User: The target is a bacterial S-adenosylmethionine decarboxylase proenzyme, and the binder is a nanobody.

Target sequence: MGKTQKNVGRHIVADLWGCNSEYLDDVSIVQEFMNNAARAANATVLNSVFHTFLPHGVSGAVIIAESHLAIHTWSELCLASIDIYTCGDKADPWKAFNYLKDAFQSKKHTVTELKRGIFEADENFDLQKNYKEQISG

Starting nanobody: QVQLQESGGGLVQPGGSLRLSCAASGFPFSKVQMYWVRQAPEKGLEWVSTIMSKGNSTYYKDSVKGRFTVSRDNAKNTLYLQMNSLKPEDAAQYYCATIGLGKNGKKYRGQGTQVTVSS

The predicted pose of the binder on its target:
């Protein structure tokens, strides 16, 4: 009777169109924007990795204590495809999304928020305390 | 040649205010985002705030939100940071910074200005 739906995390998937193509093709710029977007979301940055592709494009991820951010750019299409996945109440993934939209100078976008790790629990369930017990048992 | 020069630091009591300025030259200031970072003794660089190229979007580290206001005057090539309700933990060397100038996305930062908060 006292069951309610809970989720482990929030996952924004988005495409940023009409971005500054010079930014999208520069791994140092993409890395800086992604790290600062994580900080603007109040996330704790642990590590990041980025790779340049020939003839164009950058792929990368920022590992945060709250999960991760990821990106792949298509500089020839002025497009950045991004993932922003956060767990817990500390980090706000929409702040990271808005930061990246502004930083890459996006002219239009598509965006969806997905709830991740959806499960039913008692209404007094504390995710941090009971998560392991709920999944194991 | 890219130049960034910060000014306006000083000694202030807790709860006081300071306004930092950063004079920029040698690059198209109005075309790039600018940010403030700070460094306290024996600590790493800490991002404080970002302002986008047109000045219409701003972002803040959570601990300074509501107390600090970043702004820019693109006609004067100047970046500002208004710091109100200063706390001892805000004491640091403050630097203005930018990225995306030239090939390889070079990062530029000024010499900094010292902010000291003491009772």
């Amino acid at each position: 009777m006292g069951k309610t739906q809970k989720n482990v995390g929030r996952h924004i998937v988005a495409d940023l169109w009409g971005c500054n193509s010079e930014y999208l093709d520069d791994v140092s710029i993409v890395q800086e924007f992604m790290n600062n977007a994580a900080r603007a979301a109040n996330a704790t940055v642990l590590n990041s990795v980025f790779h340049t592709f020939l003839p164009h494009g950058v792929s990368g991820a920022v590992i945060i204590a709250e999960s991760h951010l990821a990106i792949h750019t298509w500089s020839e299409l002025c497009l950045a495809s991004i993932d922003i996945y956060t767990c817990g109440d500390k980090a706000d993934p929409w702040k990271a999304f808005n930061y990246l939209k502004d930083a890459f100078q996006s002219k239009k976008h598509t965006v969806t928020e997905l709830k991740r790790g959806i499960f039913e629990a008692d209404e007094n369930f504390d995710l941090q305390k009971n998560y392991k017990e709920q999944i194991s048992g | 040649q890219v130049q960034l020069q910060e000014s306006g630091g000083g000694l202030v009591q807790p709860g006081g205010s300071l306004r930092l300025s950063c004079a920029a030259s040698g690059f198209p200031f109005s075309k790039v985002q600018m940010y403030w970072v700070r460094q306290a003794p024996e600590k790493g660089l800490e991002w404080v705030s970002t302002i986008m190229s047109k000045g219409n979007s701003t972002y803040y580290k959570d601990s300074v939100k509501g107390r600090f206001t970043v702004s820019r005057d693109n006609a004067k090539n100047t970046l500002y940071l208004q710091m109100n309700s200063l706390k001892p933990e805000d004491a640091a060397q403050y630097y203005c910074a930018t990225i995306g100038l030239g090939k390889n996305g070079k990062k530029y930062r000024g010499q900094g200005t010292q902010v000291t908060v003491s009772s």

Where do they meet?

Model: The site is a mostly helical surface where the target's Phe33, Ala40, Tyr99 and Ala103 offer nonpolar packing, alongside its acidic Asp26, Glu32 and Asp102. Numbering runs sequentially along each chain and follows no antibody scheme. All structures and outcomes here are computed predictions, plausible but untested by experiment. Each trial is compared with the parent, meaning the best design so far.

User: What does p.Tyr35Leu do to the nanobody?

Model: Tyr35, in CDR1, hydrogen-bonds to the target's Glu32. With leucine, predicted affinity falls sharply, and the binder cannot be placed reliably. Leucine has neither a hydroxyl nor an aromatic ring, and either loss could be responsible.

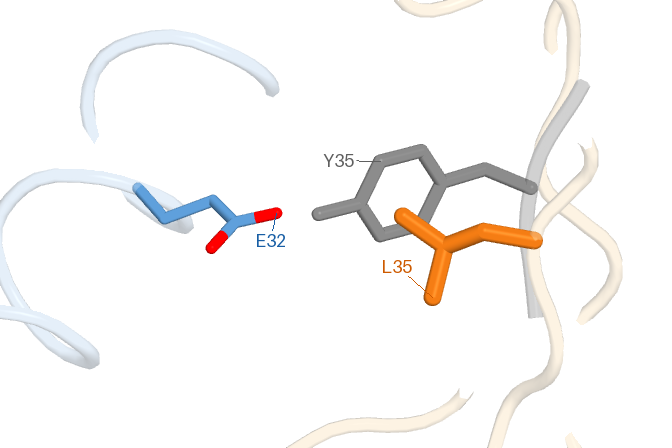
The p.Tyr35Leu substitution beside target Glu32, with the old side chain in gray, the new one in orange and target residues in blue. Each close-up shows one of several predicted models, with close polar atoms joined by dashes; the text counts only contacts that most of the models share.

User: What about p.Tyr35Lys, facing that same glutamate?

Model: It comes out far behind in the prediction, with no dependable binding geometry. Lysine could in principle pair with an acid, so opposite charge alone seems a poor replacement for tyrosine.

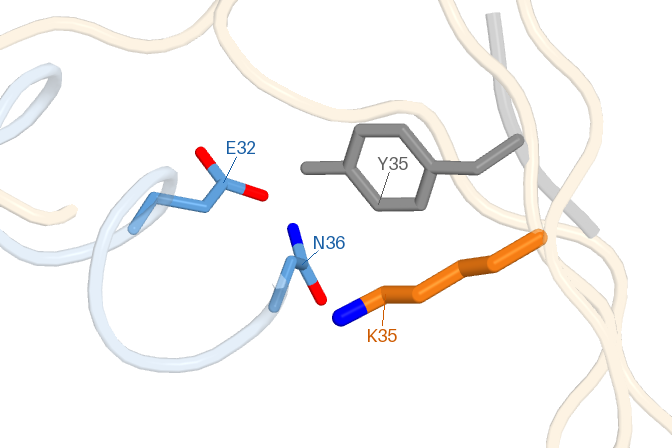
The p.Tyr35Lys substitution with target Glu32 and Asn36.

User: And p.Tyr35His?

Model: This replaces the tyrosine bonded to target Glu32 with a smaller polar ring. It is far inferior by the score, and its pose is uncertain. Taken together, these substitutions suggest that the position needs tyrosine's particular size and reach, so Tyr35 stays.

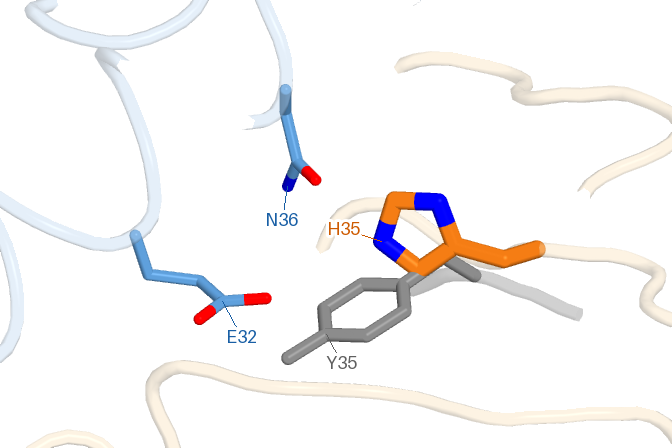
The p.Tyr35His substitution with target Glu32 and Asn36.

User: How does p.Tyr59Leu fare?

Model: Tyr59, in CDR2, lies against the target's Ala40, Asn98 and Tyr99. It also hydrogen-bonds to target Asp102 and to the backbone of Asn98 and Tyr99. The substitution is predicted to be very harmful, and no trustworthy arrangement emerges. Leucine's side chain is hydrophobic but cannot hydrogen-bond, and it probably fits less well than the flat ring.

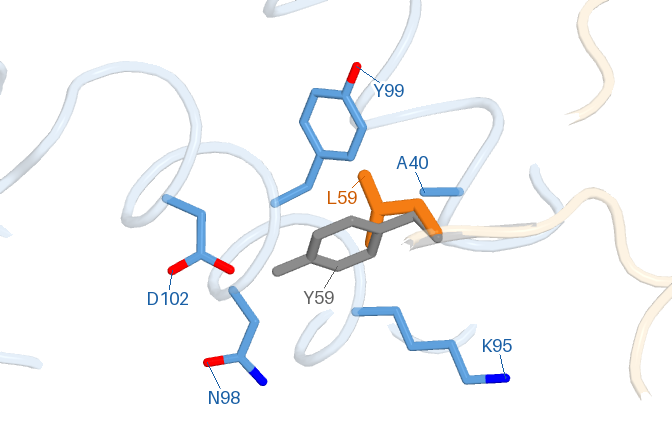
The p.Tyr59Leu variant laid onto the parent's pose, with target Ala40, Lys95, Asn98, Tyr99 and Asp102.

User: What happens with a polar residue there, p.Tyr59Asn?

Model: The same packing and hydrogen bonds are at stake. Predicted affinity decreases steeply, leaving no clear pose. Asparagine can hydrogen-bond but is much shorter, so the site appears to need both tyrosine's broad ring and its polar tip.

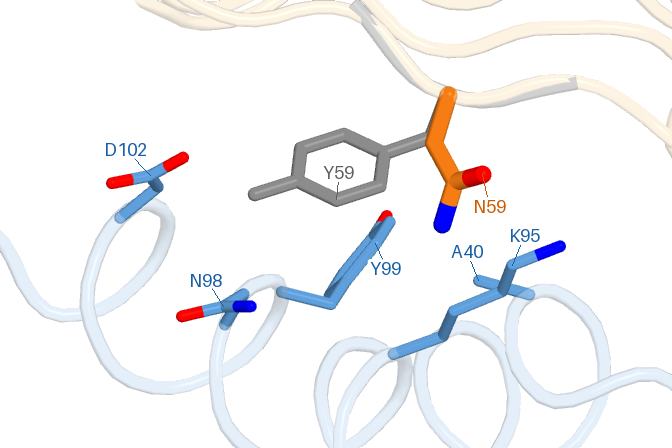
The p.Tyr59Asn variant laid onto the parent's pose, with target Ala40, Lys95, Asn98, Tyr99 and Asp102.

User: What does p.Met52Ile do?

Model: Met52, in CDR2, rests on the target's Tyr99, Asp102 and Ala103. Isoleucine comes out far behind in the prediction, and its contacts cannot be assigned with confidence. Although similarly hydrophobic, it branches next to the backbone and may be unable to follow the helix surface as flexible methionine does. The starting design remains the parent.

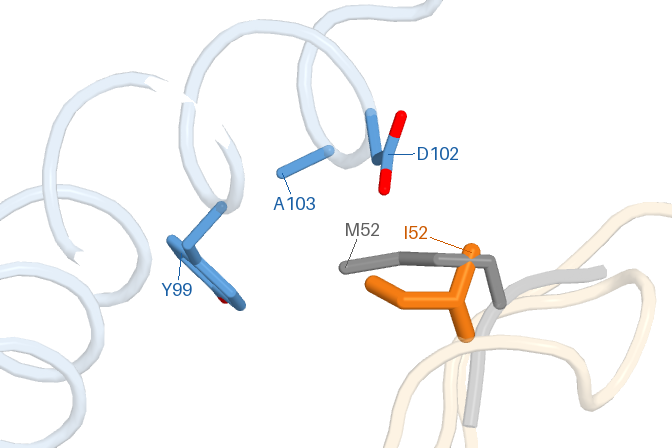
The p.Met52Ile substitution with target Tyr99, Asp102 and Ala103.

User: And p.Asn104Lys, in CDR3?

Model: Asn104 only grazes the target's Asp26 and Ser28. Predicted affinity rises, and this variant becomes the parent. Lysine brushes the same residues, while elsewhere the binder's Gln33 loses its hydrogen bond to target Tyr99. The contacts do not explain the gain, though attraction to acidic Asp26 could act without a close salt bridge.

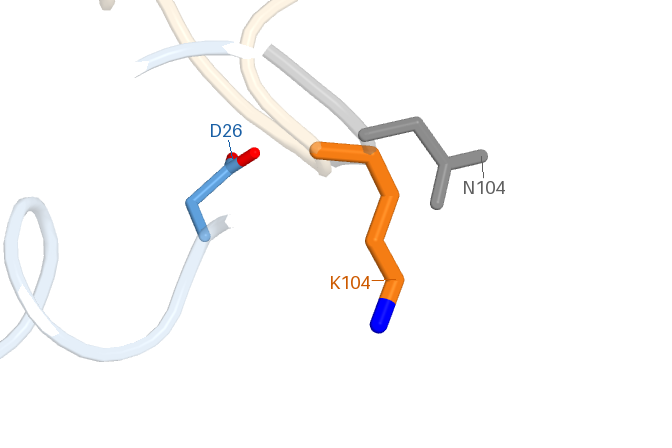
The p.Asn104Lys substitution with target Asp26.

User: On that parent, what about p.Met52His?

Model: This exchanges the methionine lying against target Tyr99, Asp102 and Ala103 for a polar ring. The variant is far inferior by the score and has no reliable pose. As with isoleucine, a flexible, unbranched chain may be what is missing. Met52 is kept.

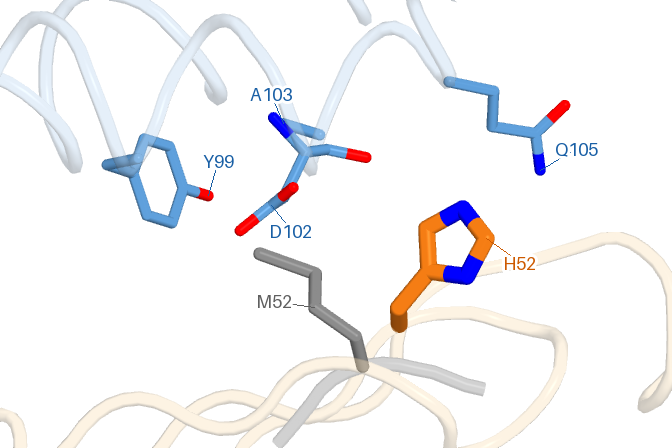
The p.Met52His substitution with target Tyr99, Asp102, Ala103 and Gln105.

User: How does p.Ile99Ser turn out?

Model: The binder's Ile99, in CDR3, sits against the target's Ile29 and Glu32. Predicted affinity falls a long way, and the binder's placement becomes uncertain. Small, polar serine probably cannot cover the nonpolar surface of that helix, so isoleucine stays.

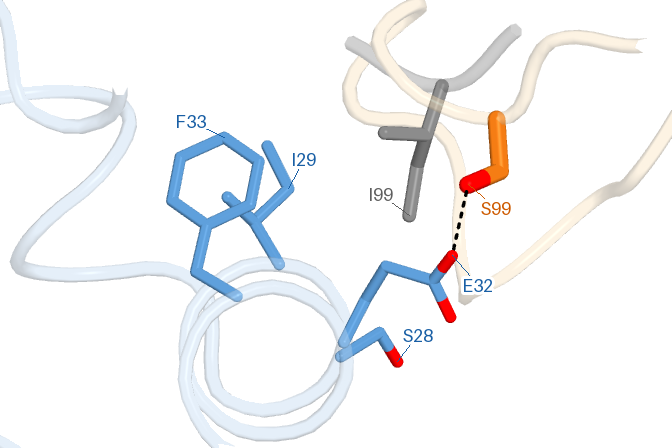
The p.Ile99Ser substitution with target Ser28, Ile29, Glu32 and Phe33.

User: What about p.Leu101Pro?

Model: Leu101, also in CDR3, makes no consistent contact with the target. The variant is superior by the score, so Pro101 joins Lys104 in the parent. Proline has no steady partner either, but the binder's Tyr35 now presses against target Glu32. Proline restricts the backbone, so it may act indirectly by favoring a loop shape that suits the site.

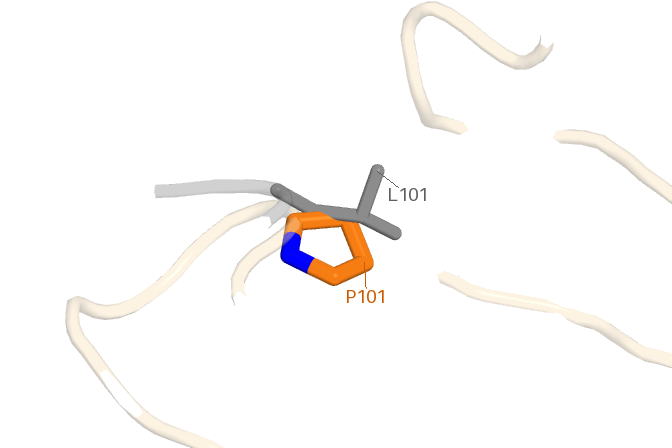
The p.Leu101Pro substitution, with no target residue close enough to be drawn.

User: What does the reversal p.Lys104Asn do now?

Model: In this parent, Lys104 lies against target Asp26. Restoring asparagine is predicted to be harmful, and it leaves only glancing contact with target Asp26 and Ser28. This agrees with the earlier trial and supports a role for positive charge or longer reach. Lys104 is retained.

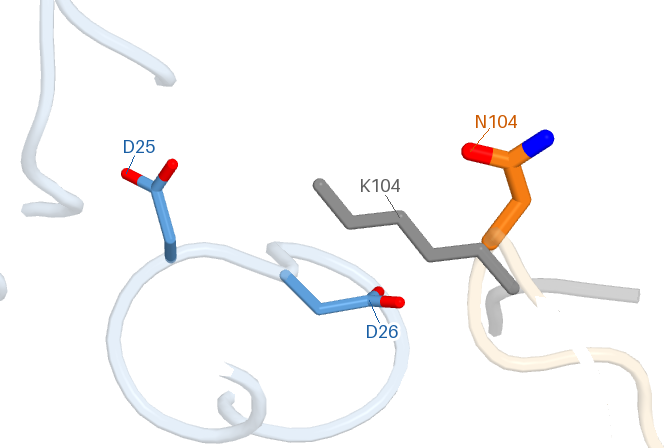
The p.Lys104Asn substitution with target Asp25 and Asp26.

User: And p.Gly100Leu?

Model: Gly100, in CDR3, just reaches the target's Ile29. Leucine comes out ahead in the prediction and is carried forward. It too only skims Ile29, but the neighboring Pro101 now settles against the target's Glu22, Tyr23 and Ile29. The likely benefit lies in loop shape, since replacing flexible glycine may steer the proline onto the helical surface.

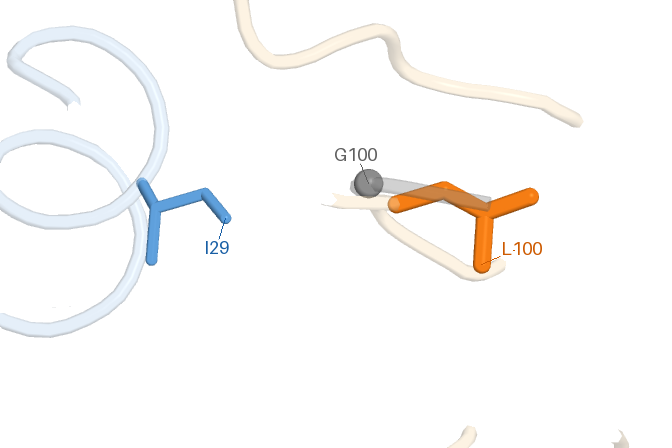
The p.Gly100Leu substitution with target Ile29.

User: How does p.Lys104Arg compare?

Model: Lys104 now makes only light contact with target Asp26 and Ser28. Predicted affinity is about the same with arginine, and the parent keeps lysine. Arginine grazes those residues and target Val27 as well. A long, positively charged side chain of either kind seems to serve.

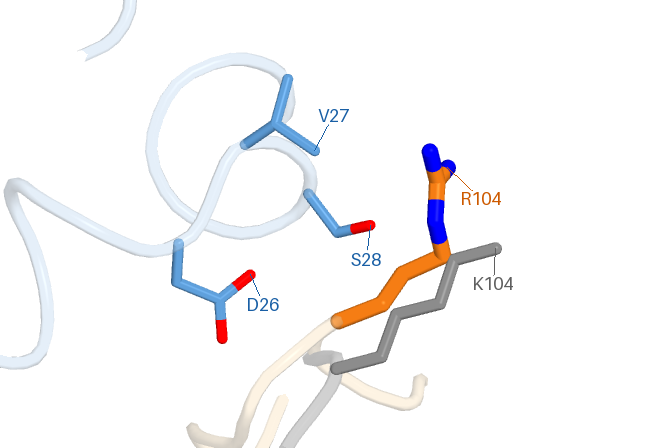
The p.Lys104Arg substitution with target Asp26, Val27 and Ser28.

User: What happens with p.Ser53Ala?

Model: Ser53, in CDR2, has a marginal contact with the target's Gln105. The substitution is predicted to be harmless but offers no gain, so it is not adopted. Alanine has no lasting target contact, which suggests that the serine hydroxyl contributes little.

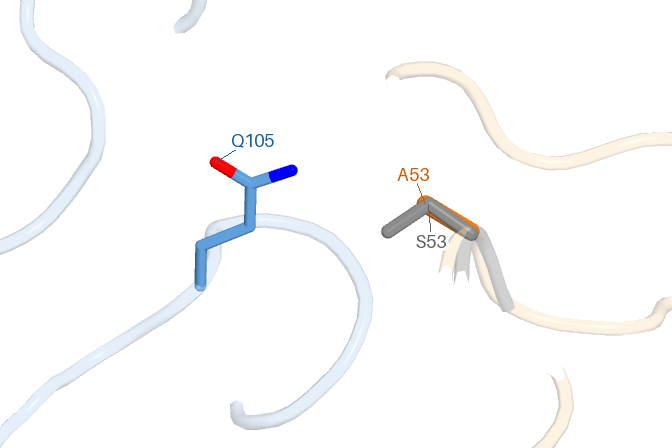
The p.Ser53Ala substitution with target Gln105.

User: And p.Ser53Thr?

Model: This adds a methyl group to the serine near target Gln105. The variant comes out level in the prediction, and Ser53 stays. Threonine touches Gln105 just as faintly, consistent with an edge position that accepts several small residues.

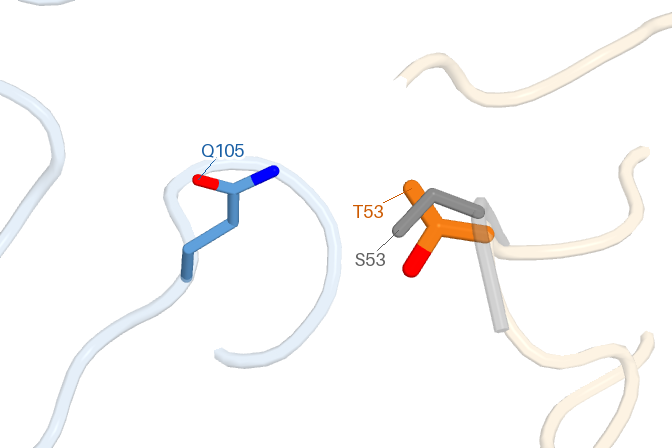
The p.Ser53Thr substitution with target Gln105.

User: What does p.Lys31Tyr do?

Model: Lys31, in CDR1, lightly brushes the target's Tyr23 and Gln105. Predicted affinity decreases greatly, so lysine is kept. Tyrosine makes the same faint contacts, which leaves the loss unexplained. The missing positive charge or an effect of the ring on CDR1 shape might be involved.

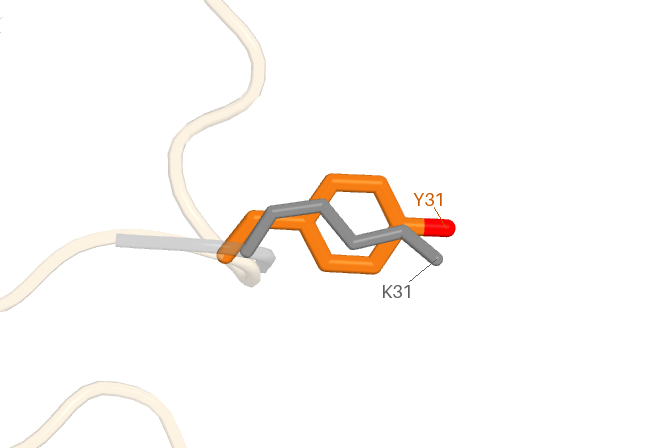
The p.Lys31Tyr substitution, with no target residue close enough to be drawn.

User: How about p.Gln33Ile?

Model: The binder's Gln33, in CDR1, leans on target Phe33 and, in this parent, again hydrogen-bonds to target Tyr99. Isoleucine is about equal by the score, and the parent is unchanged. It keeps the Phe33 contact and gives up the hydrogen bond while reaching target Ala103, so added nonpolar packing may offset the polar loss.

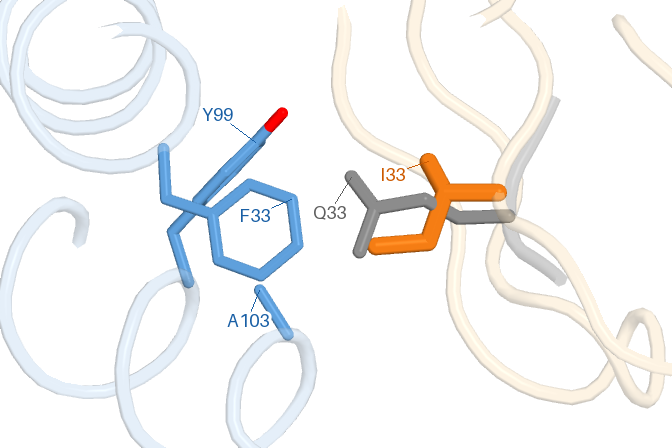
The p.Gln33Ile substitution with target Phe33, Tyr99 and Ala103.

User: Which design is best overall?

Model: It is the one carrying p.Gly100Leu, p.Leu101Pro and p.Asn104Lys, all in CDR3. It comes out far ahead of the start in the prediction, with a confidently modelled interface.

Its sequence is: QVQLQESGGGLVQPGGSLRLSCAASGFPFSKVQMYWVRQAPEKGLEWVSTIMSKGNSTYYKDSVKGRFTVSRDNAKNTLYLQMNSLKPEDAAQYYCATILPGKKGKKYRGQGTQVTVSS

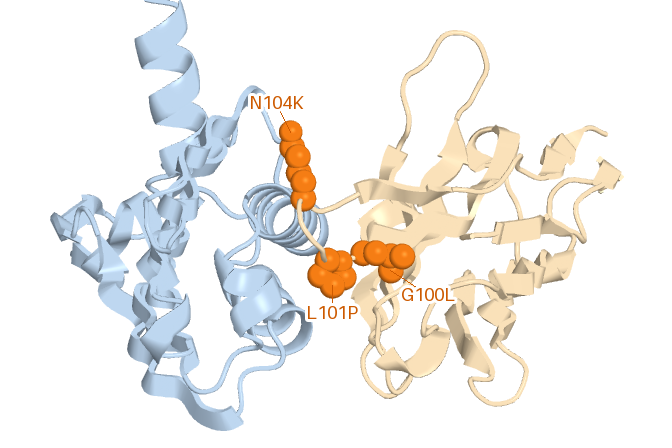
The whole final complex, with the target in pale blue, the binder in pale orange and the side chains that differ from the start as orange spheres.

User: So what does this target want from a binder?

Model: The predictions favor a binder with Tyr59 for combined packing and hydrogen bonding around target Tyr99 and Asp102, flexible Met52 against that same helix, and hydrophobic Ile99 against target Ile29 and Glu32. They also favor the binder's Tyr35 and Lys31, although neither is among the main contacts of the final interface.

In CDR3, they prefer Leu100 beside Pro101, with the proline resting on target Glu22, Tyr23 and Ile29, and lysine or arginine at position 104 near target Asp26. Binder position 33 accepts glutamine or isoleucine, and position 53 accepts serine, alanine or threonine.

Other modelled contacts are untested by substitution. The binder's Trp47 lies on target Arg39 and Ala40, and its Lys107 forms a salt bridge with target Glu32. Its Thr50, Ser57, Asp62 and Gly105 backbone hydrogen-bond to target Tyr99, Asp102, Asn42 and Asp26, respectively.

The predictions argue against replacing the binder's Tyr35 or Tyr59 with residues that mimic only part of tyrosine. They also disfavor a branched chain or polar ring at binder position 52, a small polar residue at 99 and tyrosine at 31.